# Minibinder variants against a bacterial 2'-5' RNA ligase family protein

The target was a bacterial 2'-5' RNA ligase family protein.

Target sequence: MIEPFSVWLIPERDSRRQCRQIINKLARKLQFPVYEPHCTLYGRLKCDPYEIEPLISHIATKHAEFSTKVKRIKTGNSKWKCLYFSLRINDRMKSMFSICKDNLLSYRRYAFDPHLSLAYGNYESDELLHYAERIPIPEKLNFSAISLVRTGETVDDWEVLVHRHFGAI

Starting binder sequence: MSESEREFLIGARVGAAPGRLSPEAQELARRLRAEAGELLSPAFISVAHLFAFKNIRRYREMSDEELLAAARRLVRSPEFQEAVRRF

In silico complex, binder last:
């Protein structure tokens, strides 16, 4: 039985540290498992990940590190997308998503709404708004790598299978 | 074996049959990929990975000799050369 895998955009060290600090603080307050900051480019493919690895390498080699603006912090009703930075889509992200869509559609359809989740779980709207008002919003986030990650239902079991820095061969 | 053929074989083999490689062979593949990357353009390497992806299921059924022959035909093909040129 194959668990789902996701294609993640990975923040560079400084953006990653900033986001991780927010996630860690919220995880202590809201009691969810800590996870690494990421933006999902194409989510939850039920696949043999070794079939996908060359596509990840293609994308990594073809693109450079990039930044994108944080539009706002948002709340939502979904366990995996309840409190998050909403990110502006730029030409680099459009290019990478287009490659994924053209080559992964047979596995599943995915709607790309770039975001970086700050908390996981089901919480009251008032509680989420309380935290949203107190989280500093960076002007932009920088992304340095692309990863293929096993993303099952148990966050503690998530595992990076492939990690490639943009521009690396 | 040319550097271009080496990079193609590494990409295809890693994706095609990961459980068949000994730890020593896996490390050799990693080193050969690194060497090829220093000698080949980013465009060539990226396109080689894309074609490995597009053919991964077929490549999994090939011997090393068959895969090398397929790699030689591919890198000389107009399709591959055009993809590299348009990178």
């Amino acid at each position: 039985m194959i668990e789902p895998f996701s294609v993640w955009l990975i923040p560079e060290r400084d953006s990653r540290r900033q986001c991780r600090q927010i996630i860690n603080k919220l995880a202590r307050k809201l009691q969810f498992p800590v996870y690494e900051p990421h933006c999902t480019l194409y989510g939850r493919l039920k696949c043999d990940p070794y079939e996908i690895e060359p596509l990840i390498s293609h994308i990594a080699t073809k693109h450079a590190e990039f930044s994108t603006k944080v539009k706002r912090i948002k709340t939502g009703n979904s366990k995996w997308k309840c409190l998050y930075f909403s990110l502006r889509i730029n030409d680099r992200m459009k290019s990478m998503f287009s490659i994924c869509k053209d080559n992964l559609l047979s596995y599943r359809r995915y709607a790309f709404d770039p975001h970086l989740s700050l908390a996981y779980g089901n919480y009251e709207s008032d509680e989420l708004l309380h935290y949203a008002e107190r989280i500093p919003i960076p002007e932009k986030l920088n992304f340095s790598a692309i990863s293929l990650v096993r993303t099952g239902e148990t966050v503690d079991d998530w595992e990076v299978l492939v990690h490639r820095h943009f521009g690396a061969i | 074996m040319s550097e271009s053929e080496r990079e193609f074989l590494i990409g295809a083999r890693v994706g095609a049959a990961p459980g068949r490689l000994s730890p020593e062979a896996q490390e050799l593949a990693r080193r050969l990929r690194a060497e090829a990357g220093e000698l080949l353009s980013p465009a060539f390497i990226s396109v080689a990975h894309l074609f490995a992806f597009k053919n991964i299921r077929r490549y999994r059924e090939m011997s090393d000799e068959e895969l090398l022959a397929a790699a030689r035909r591919l890198v000389r093909s107009p399709e591959f050369q055009e993809a590299v040129r348009r990178f």

All structures and effects on binding described here were computed, and none was measured.

## The binder's first loop and helix 3

The first variant changed binder leucine 21 to glycine and came out level in the prediction with the starting design. Neither residue made steady contact with the target from this loop position. The starting design remained the template, the best design so far on which each variant was built.

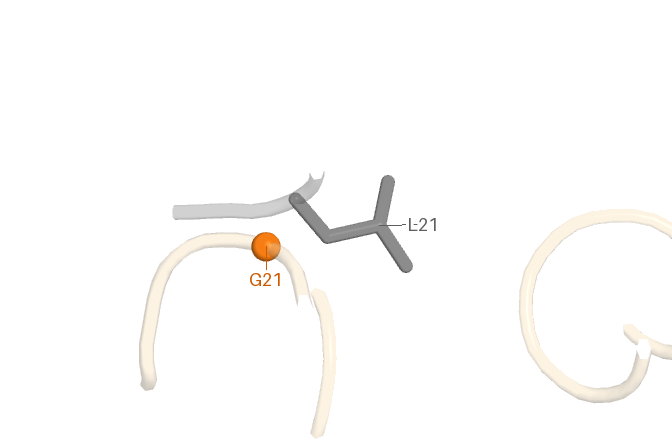
Leucine 21 to glycine, with the old residue gray and the new one orange; target residues, blue in close-ups, are too distant to appear. The close-ups each come from a single predicted structure, whose polar contacts are dashed; the text follows the consensus of the predictions, so the two can differ.

Mutating isoleucine 56 to lysine, in binder helix 3, was strongly disfavored by the calculation. Ile56 had packed against target Glu51, and although lysine might have paired with that glutamate, the variant could not be placed reliably on the target. Nonpolar packing may have mattered more here than a complementary charge.

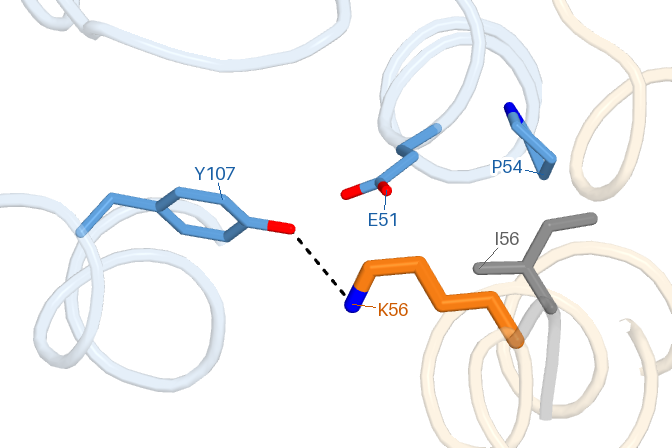
Isoleucine 56 to lysine, with target Glu51, Pro54 and Tyr107.

The next variant combined proline 18 to methionine, proline 42 to asparagine and leucine 50 to threonine. It came out far behind in the prediction, with no dependable binding geometry. In the template, binder Leu50 lay against target His58, binder Pro42 grazed target Thr61 and Ile169, and binder Pro18 had no steady contact. The smaller, more polar threonine was a plausible cause, but its effect was not isolated.

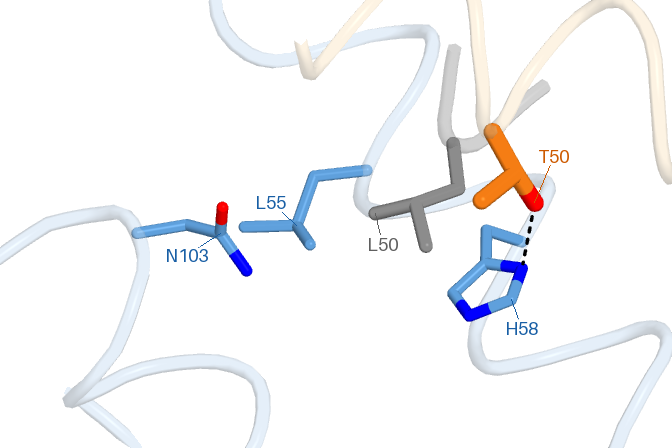
Leucine 50 to threonine, with target Leu55, His58 and Asn103.

With phenylalanine 53 changed to methionine, the modelled interface deteriorated sharply. The ring had sat among target Glu51, Ile52, Pro54, Leu55, Asn103 and Leu104, and without it the binder's placement became uncertain. Methionine is also hydrophobic, so this pocket probably depended on the ring's shape and bulk as well.

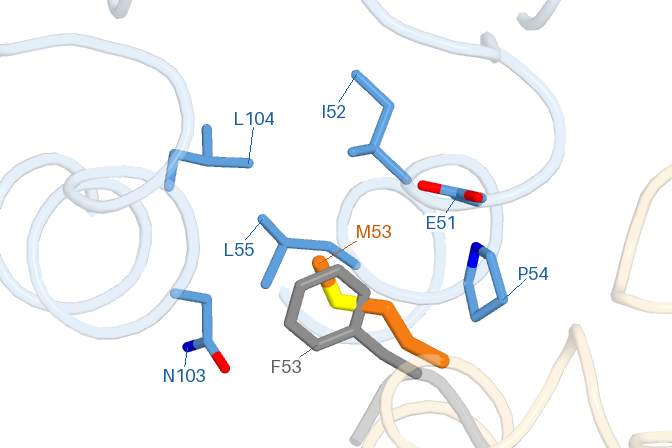
Phenylalanine 53 to methionine, with target Glu51, Ile52, Pro54, Leu55, Asn103 and Leu104.

## Around target Pro54, Ser57 and His58

Leucine 28 to aspartate, histidine 49 to phenylalanine and phenylalanine 87 to arginine together left the score about unchanged and were not kept. Binder Phe49 retained the histidine's packing against target Ser57 and His58 and also reached Thr61. However, binder Ser46 lost its hydrogen bond to the target His58 backbone and its packing against Thr61, while binder Arg87 only brushed target Lys62, where the phenylalanine had rested. Position 28 had no steady contact in either form. Gains and losses may have cancelled.

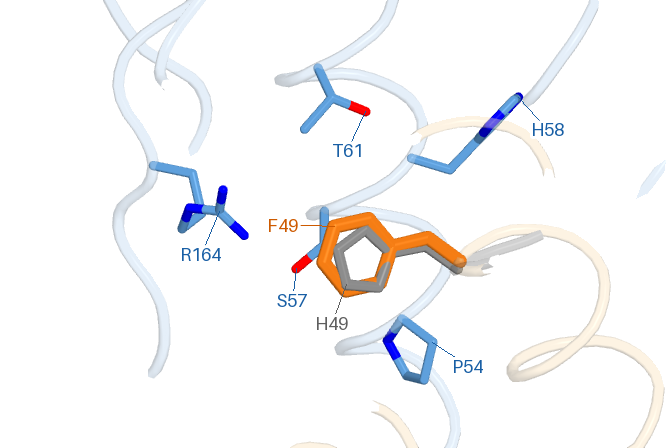
Histidine 49 to phenylalanine, with target Pro54, Ser57, His58, Thr61 and Arg164.

A variant carrying leucine 21 to glycine, histidine 49 to tyrosine and alanine 52 to valine was superior by the score and became the template. Binder Tyr49 added target Thr61 to the histidine's contacts with Ser57 and His58. Binder Val52 packed against target Pro54, which alanine had scarcely reached, and binder Ser46 gained a hydrogen bond to target Thr61. Gly21 still had no steady contact and had been neutral alone, so the helix 3 mutations were the likelier contributors, though their shares could not be separated.

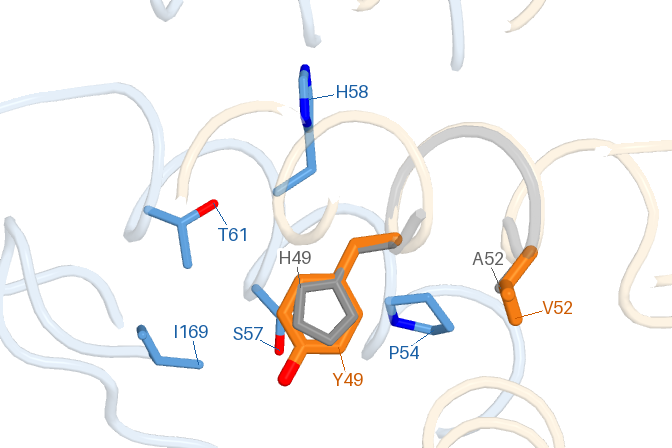
Histidine 49 to tyrosine and alanine 52 to valine, with target Pro54, Ser57, His58, Thr61 and Ile169.

Changing arginine 13 to isoleucine, in binder helix 1, was favored by the calculation and carried forward. Neither side chain contacted the target steadily, but binder Ala16 now packed against target Pro54, and binder Ile45 against target Thr61. The effect was presumably indirect, perhaps a small change in how the binder's helices settled together.

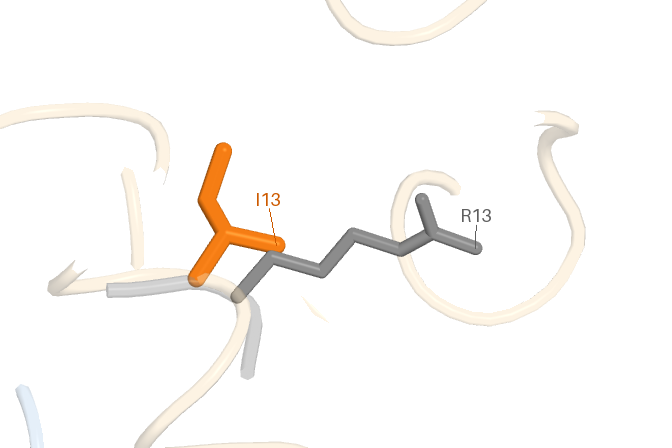
Arginine 13 to isoleucine, with no target residue near enough to be drawn.

Valine 52 to phenylalanine was expected to hurt binding greatly. Both side chains lay against target Pro54, but binder Ala16 lost its contact with that proline, and binder Arg33 was no longer near the like-charged target Arg164. These changes did not readily explain so large a drop; the ring may simply have been too bulky for the site.

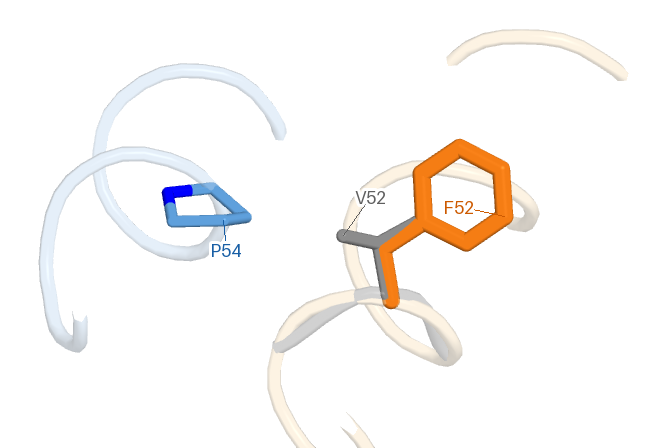
Valine 52 to phenylalanine, with target Pro54.

## Around target Tyr50 and Glu51

Proline 18 to tyrosine made no appreciable difference to the prediction, and the template stayed as it was. Binder Pro18 had by now come to rest against target Tyr50, whereas the tyrosine found no steady partner. Binder Arg20 took up the contact with Tyr50, and at target Pro54, binder Ile56 gained a contact as Ala16 lost one. These exchanges appeared to balance.

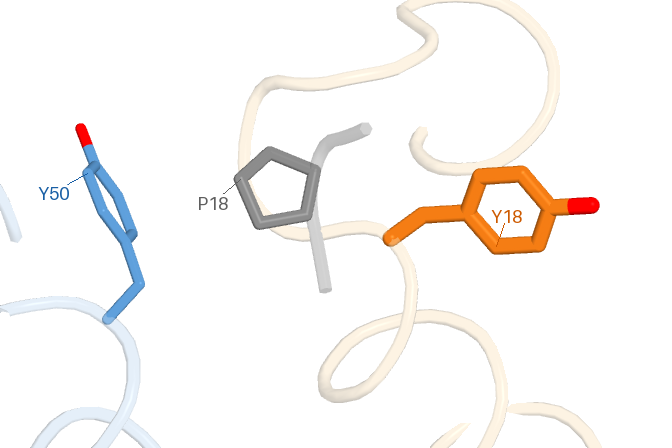
Proline 18 to tyrosine, with target Tyr50.

The variant with isoleucine 56 changed to aspartate was far inferior by the score. Where isoleucine had packed against target Glu51, no credible docked arrangement remained. Charge repulsion could have contributed, but lysine had also fared badly here, making the loss of a hydrophobic side chain the simpler explanation for both.

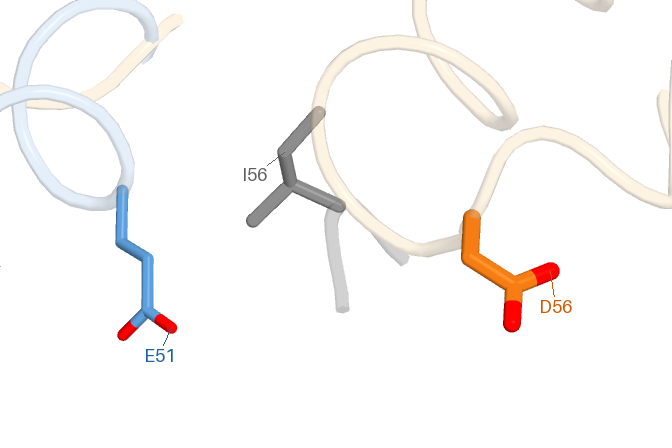
Isoleucine 56 to aspartate, overlaid on the template's pose, with target Glu51.

## Helix 3 and the surface around target His58 and Asn103

When tyrosine 49 was mutated to leucine, the modelled interface improved, and this variant became the template. Leucine kept the contacts that tyrosine was making at this stage, with target Pro54, Ser57 and His58. Elsewhere, binder Arg33 gained a salt bridge with target Glu53, binder Phe53 traded target Pro54 for Leu104, and binder Ile45 lost its packing against target Thr61. An aromatic ring was evidently unnecessary at position 49, and the smaller leucine may have let the binder seat better.

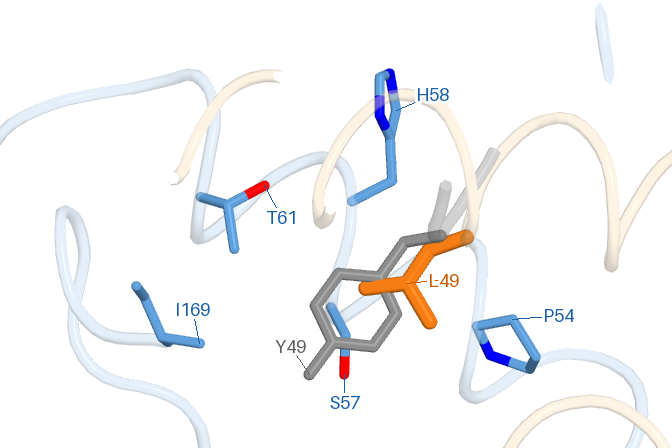
Tyrosine 49 to leucine, with target Pro54, Ser57, His58, Thr61 and Ile169.

Lysine 54 to histidine fell far behind the template in the prediction. Binder Lys54 had hydrogen-bonded to target Asn103, and the variant had no well-defined position on the target. Histidine, shorter and mostly uncharged, probably could not reproduce that bond.

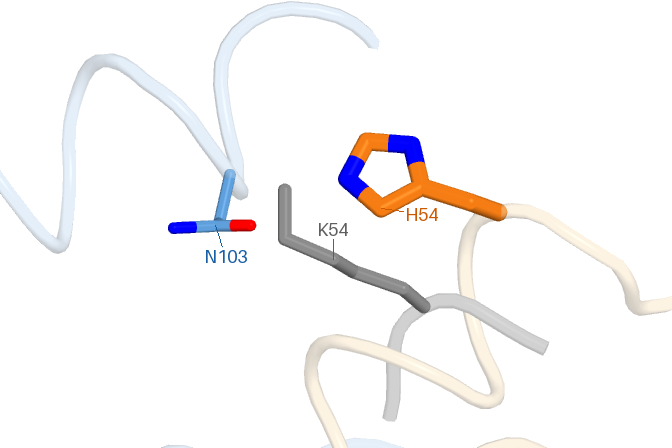
Lysine 54 to histidine, overlaid on the template's pose, with target Asn103.

Leucine 40 to phenylalanine, proline 42 to lysine and lysine 54 to isoleucine were, as a set, heavily disfavored by the calculation. Position 40 stayed without steady contact, and binder Lys42 packed against target Thr61, whereas proline had only skimmed target Ile169. Binder Ile54 offered nothing in place of the hydrogen bond to target Asn103. Binder Ala16 and Leu49 left target Pro54 as Phe53 regained it, and the salt bridge to target Glu53 disappeared. The result fitted a need for Lys54, although the other mutations may have contributed.

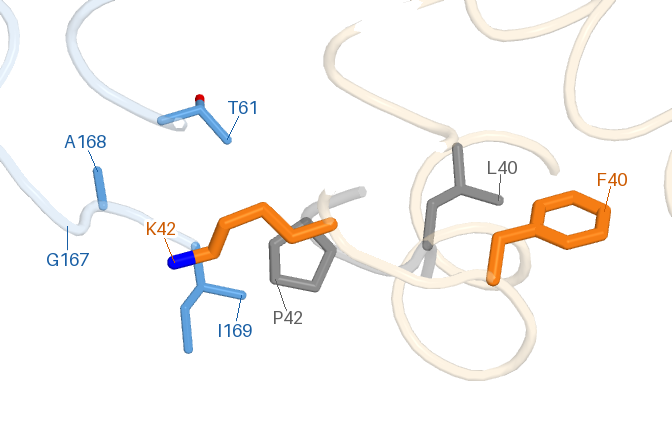
Proline 42 to lysine and leucine 40 to phenylalanine, with target Thr61, Gly167, Ala168 and Ile169.

Serine 46 to tyrosine made the modelled interface deteriorate severely. The serine had hydrogen-bonded to target His58 through both backbone and side chain while fitting against target Thr61. With tyrosine, the complex could not be modelled with confidence, suggesting that this close approach left no room for a large ring.

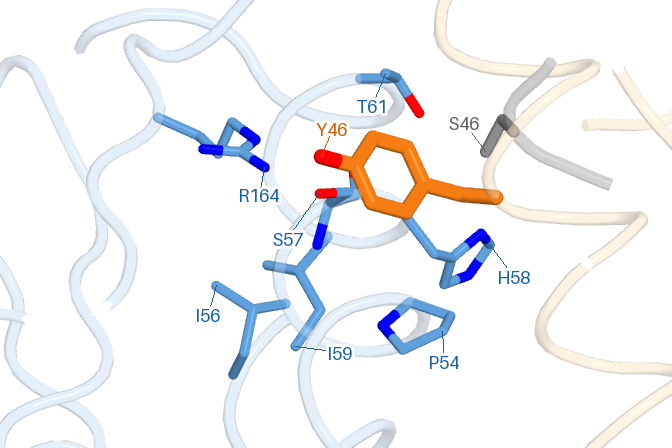
Serine 46 to tyrosine, overlaid on the template's pose, with target residues including Ser57, His58 and Thr61.

Combining leucine 49 to valine, leucine 50 to glutamine and phenylalanine 53 to leucine was expected to hurt binding substantially, and gave no trustworthy placement. In the template, both leucines had lain against target His58, with Leu49 also covering target Pro54 and Ser57, while Phe53 filled its pocket. Losing the ring was a likely cause, given the earlier methionine result, but a shorter residue at 49 or a polar one at 50 could also have mattered.

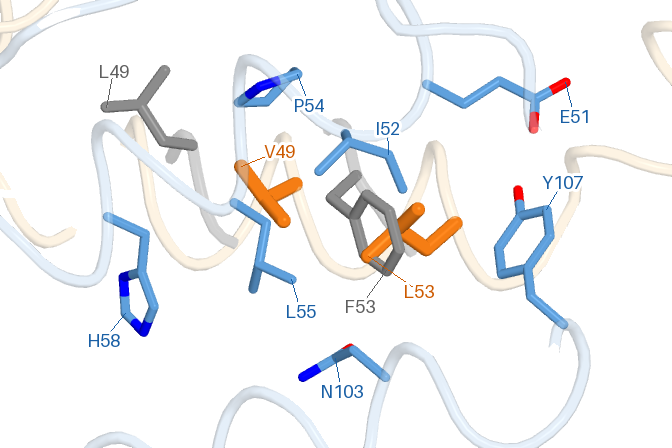
Phenylalanine 53 to leucine and leucine 49 to valine, with target residues including Ile52, Pro54, Leu55, His58 and Asn103.

## The whole interface

The best design was the template established by tyrosine 49 to leucine. It was far superior to the start by the score, and its interface was predicted with confidence. Relative to the start, it carried arginine 13 to isoleucine, leucine 21 to glycine, histidine 49 to leucine and alanine 52 to valine.

Final binder sequence: MSESEREFLIGAIVGAAPGRGSPEAQELARRLRAEAGELLSPAFISVALLFVFKNIRRYREMSDEELLAAARRLVRSPEFQEAVRRF

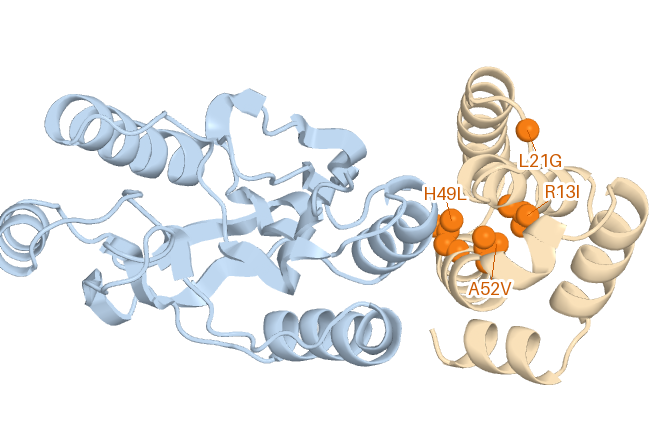
The final complex, with the target pale blue, the binder pale orange and side chains that differ from the start as orange spheres.

The predictions favored an interface carried by binder helix 3. Its nonpolar face used an aromatic Phe53 in the pocket around target Ile52, Leu55 and Leu104, leucines at 49 and 50 against target His58, a compact Val52 on target Pro54, and Ile56 against target Glu51. Polar contacts came from a small Ser46 at target His58 and a long hydrogen-bond donor, Lys54, at target Asn103. Binder Arg33 and Arg57 formed modelled salt bridges with target Glu53 and Glu51, respectively, though neither was mutated. Away from the contact surface, isoleucine was favored over arginine at binder position 13, while loop positions 18 and 21 tolerated the changes tried.

The calculation disfavored large rings at binder positions 46 and 52, either charge at 56, and every variant that replaced Phe53 or Lys54. Polar residues at 50 also looked best avoided, although they were tried only alongside other mutations.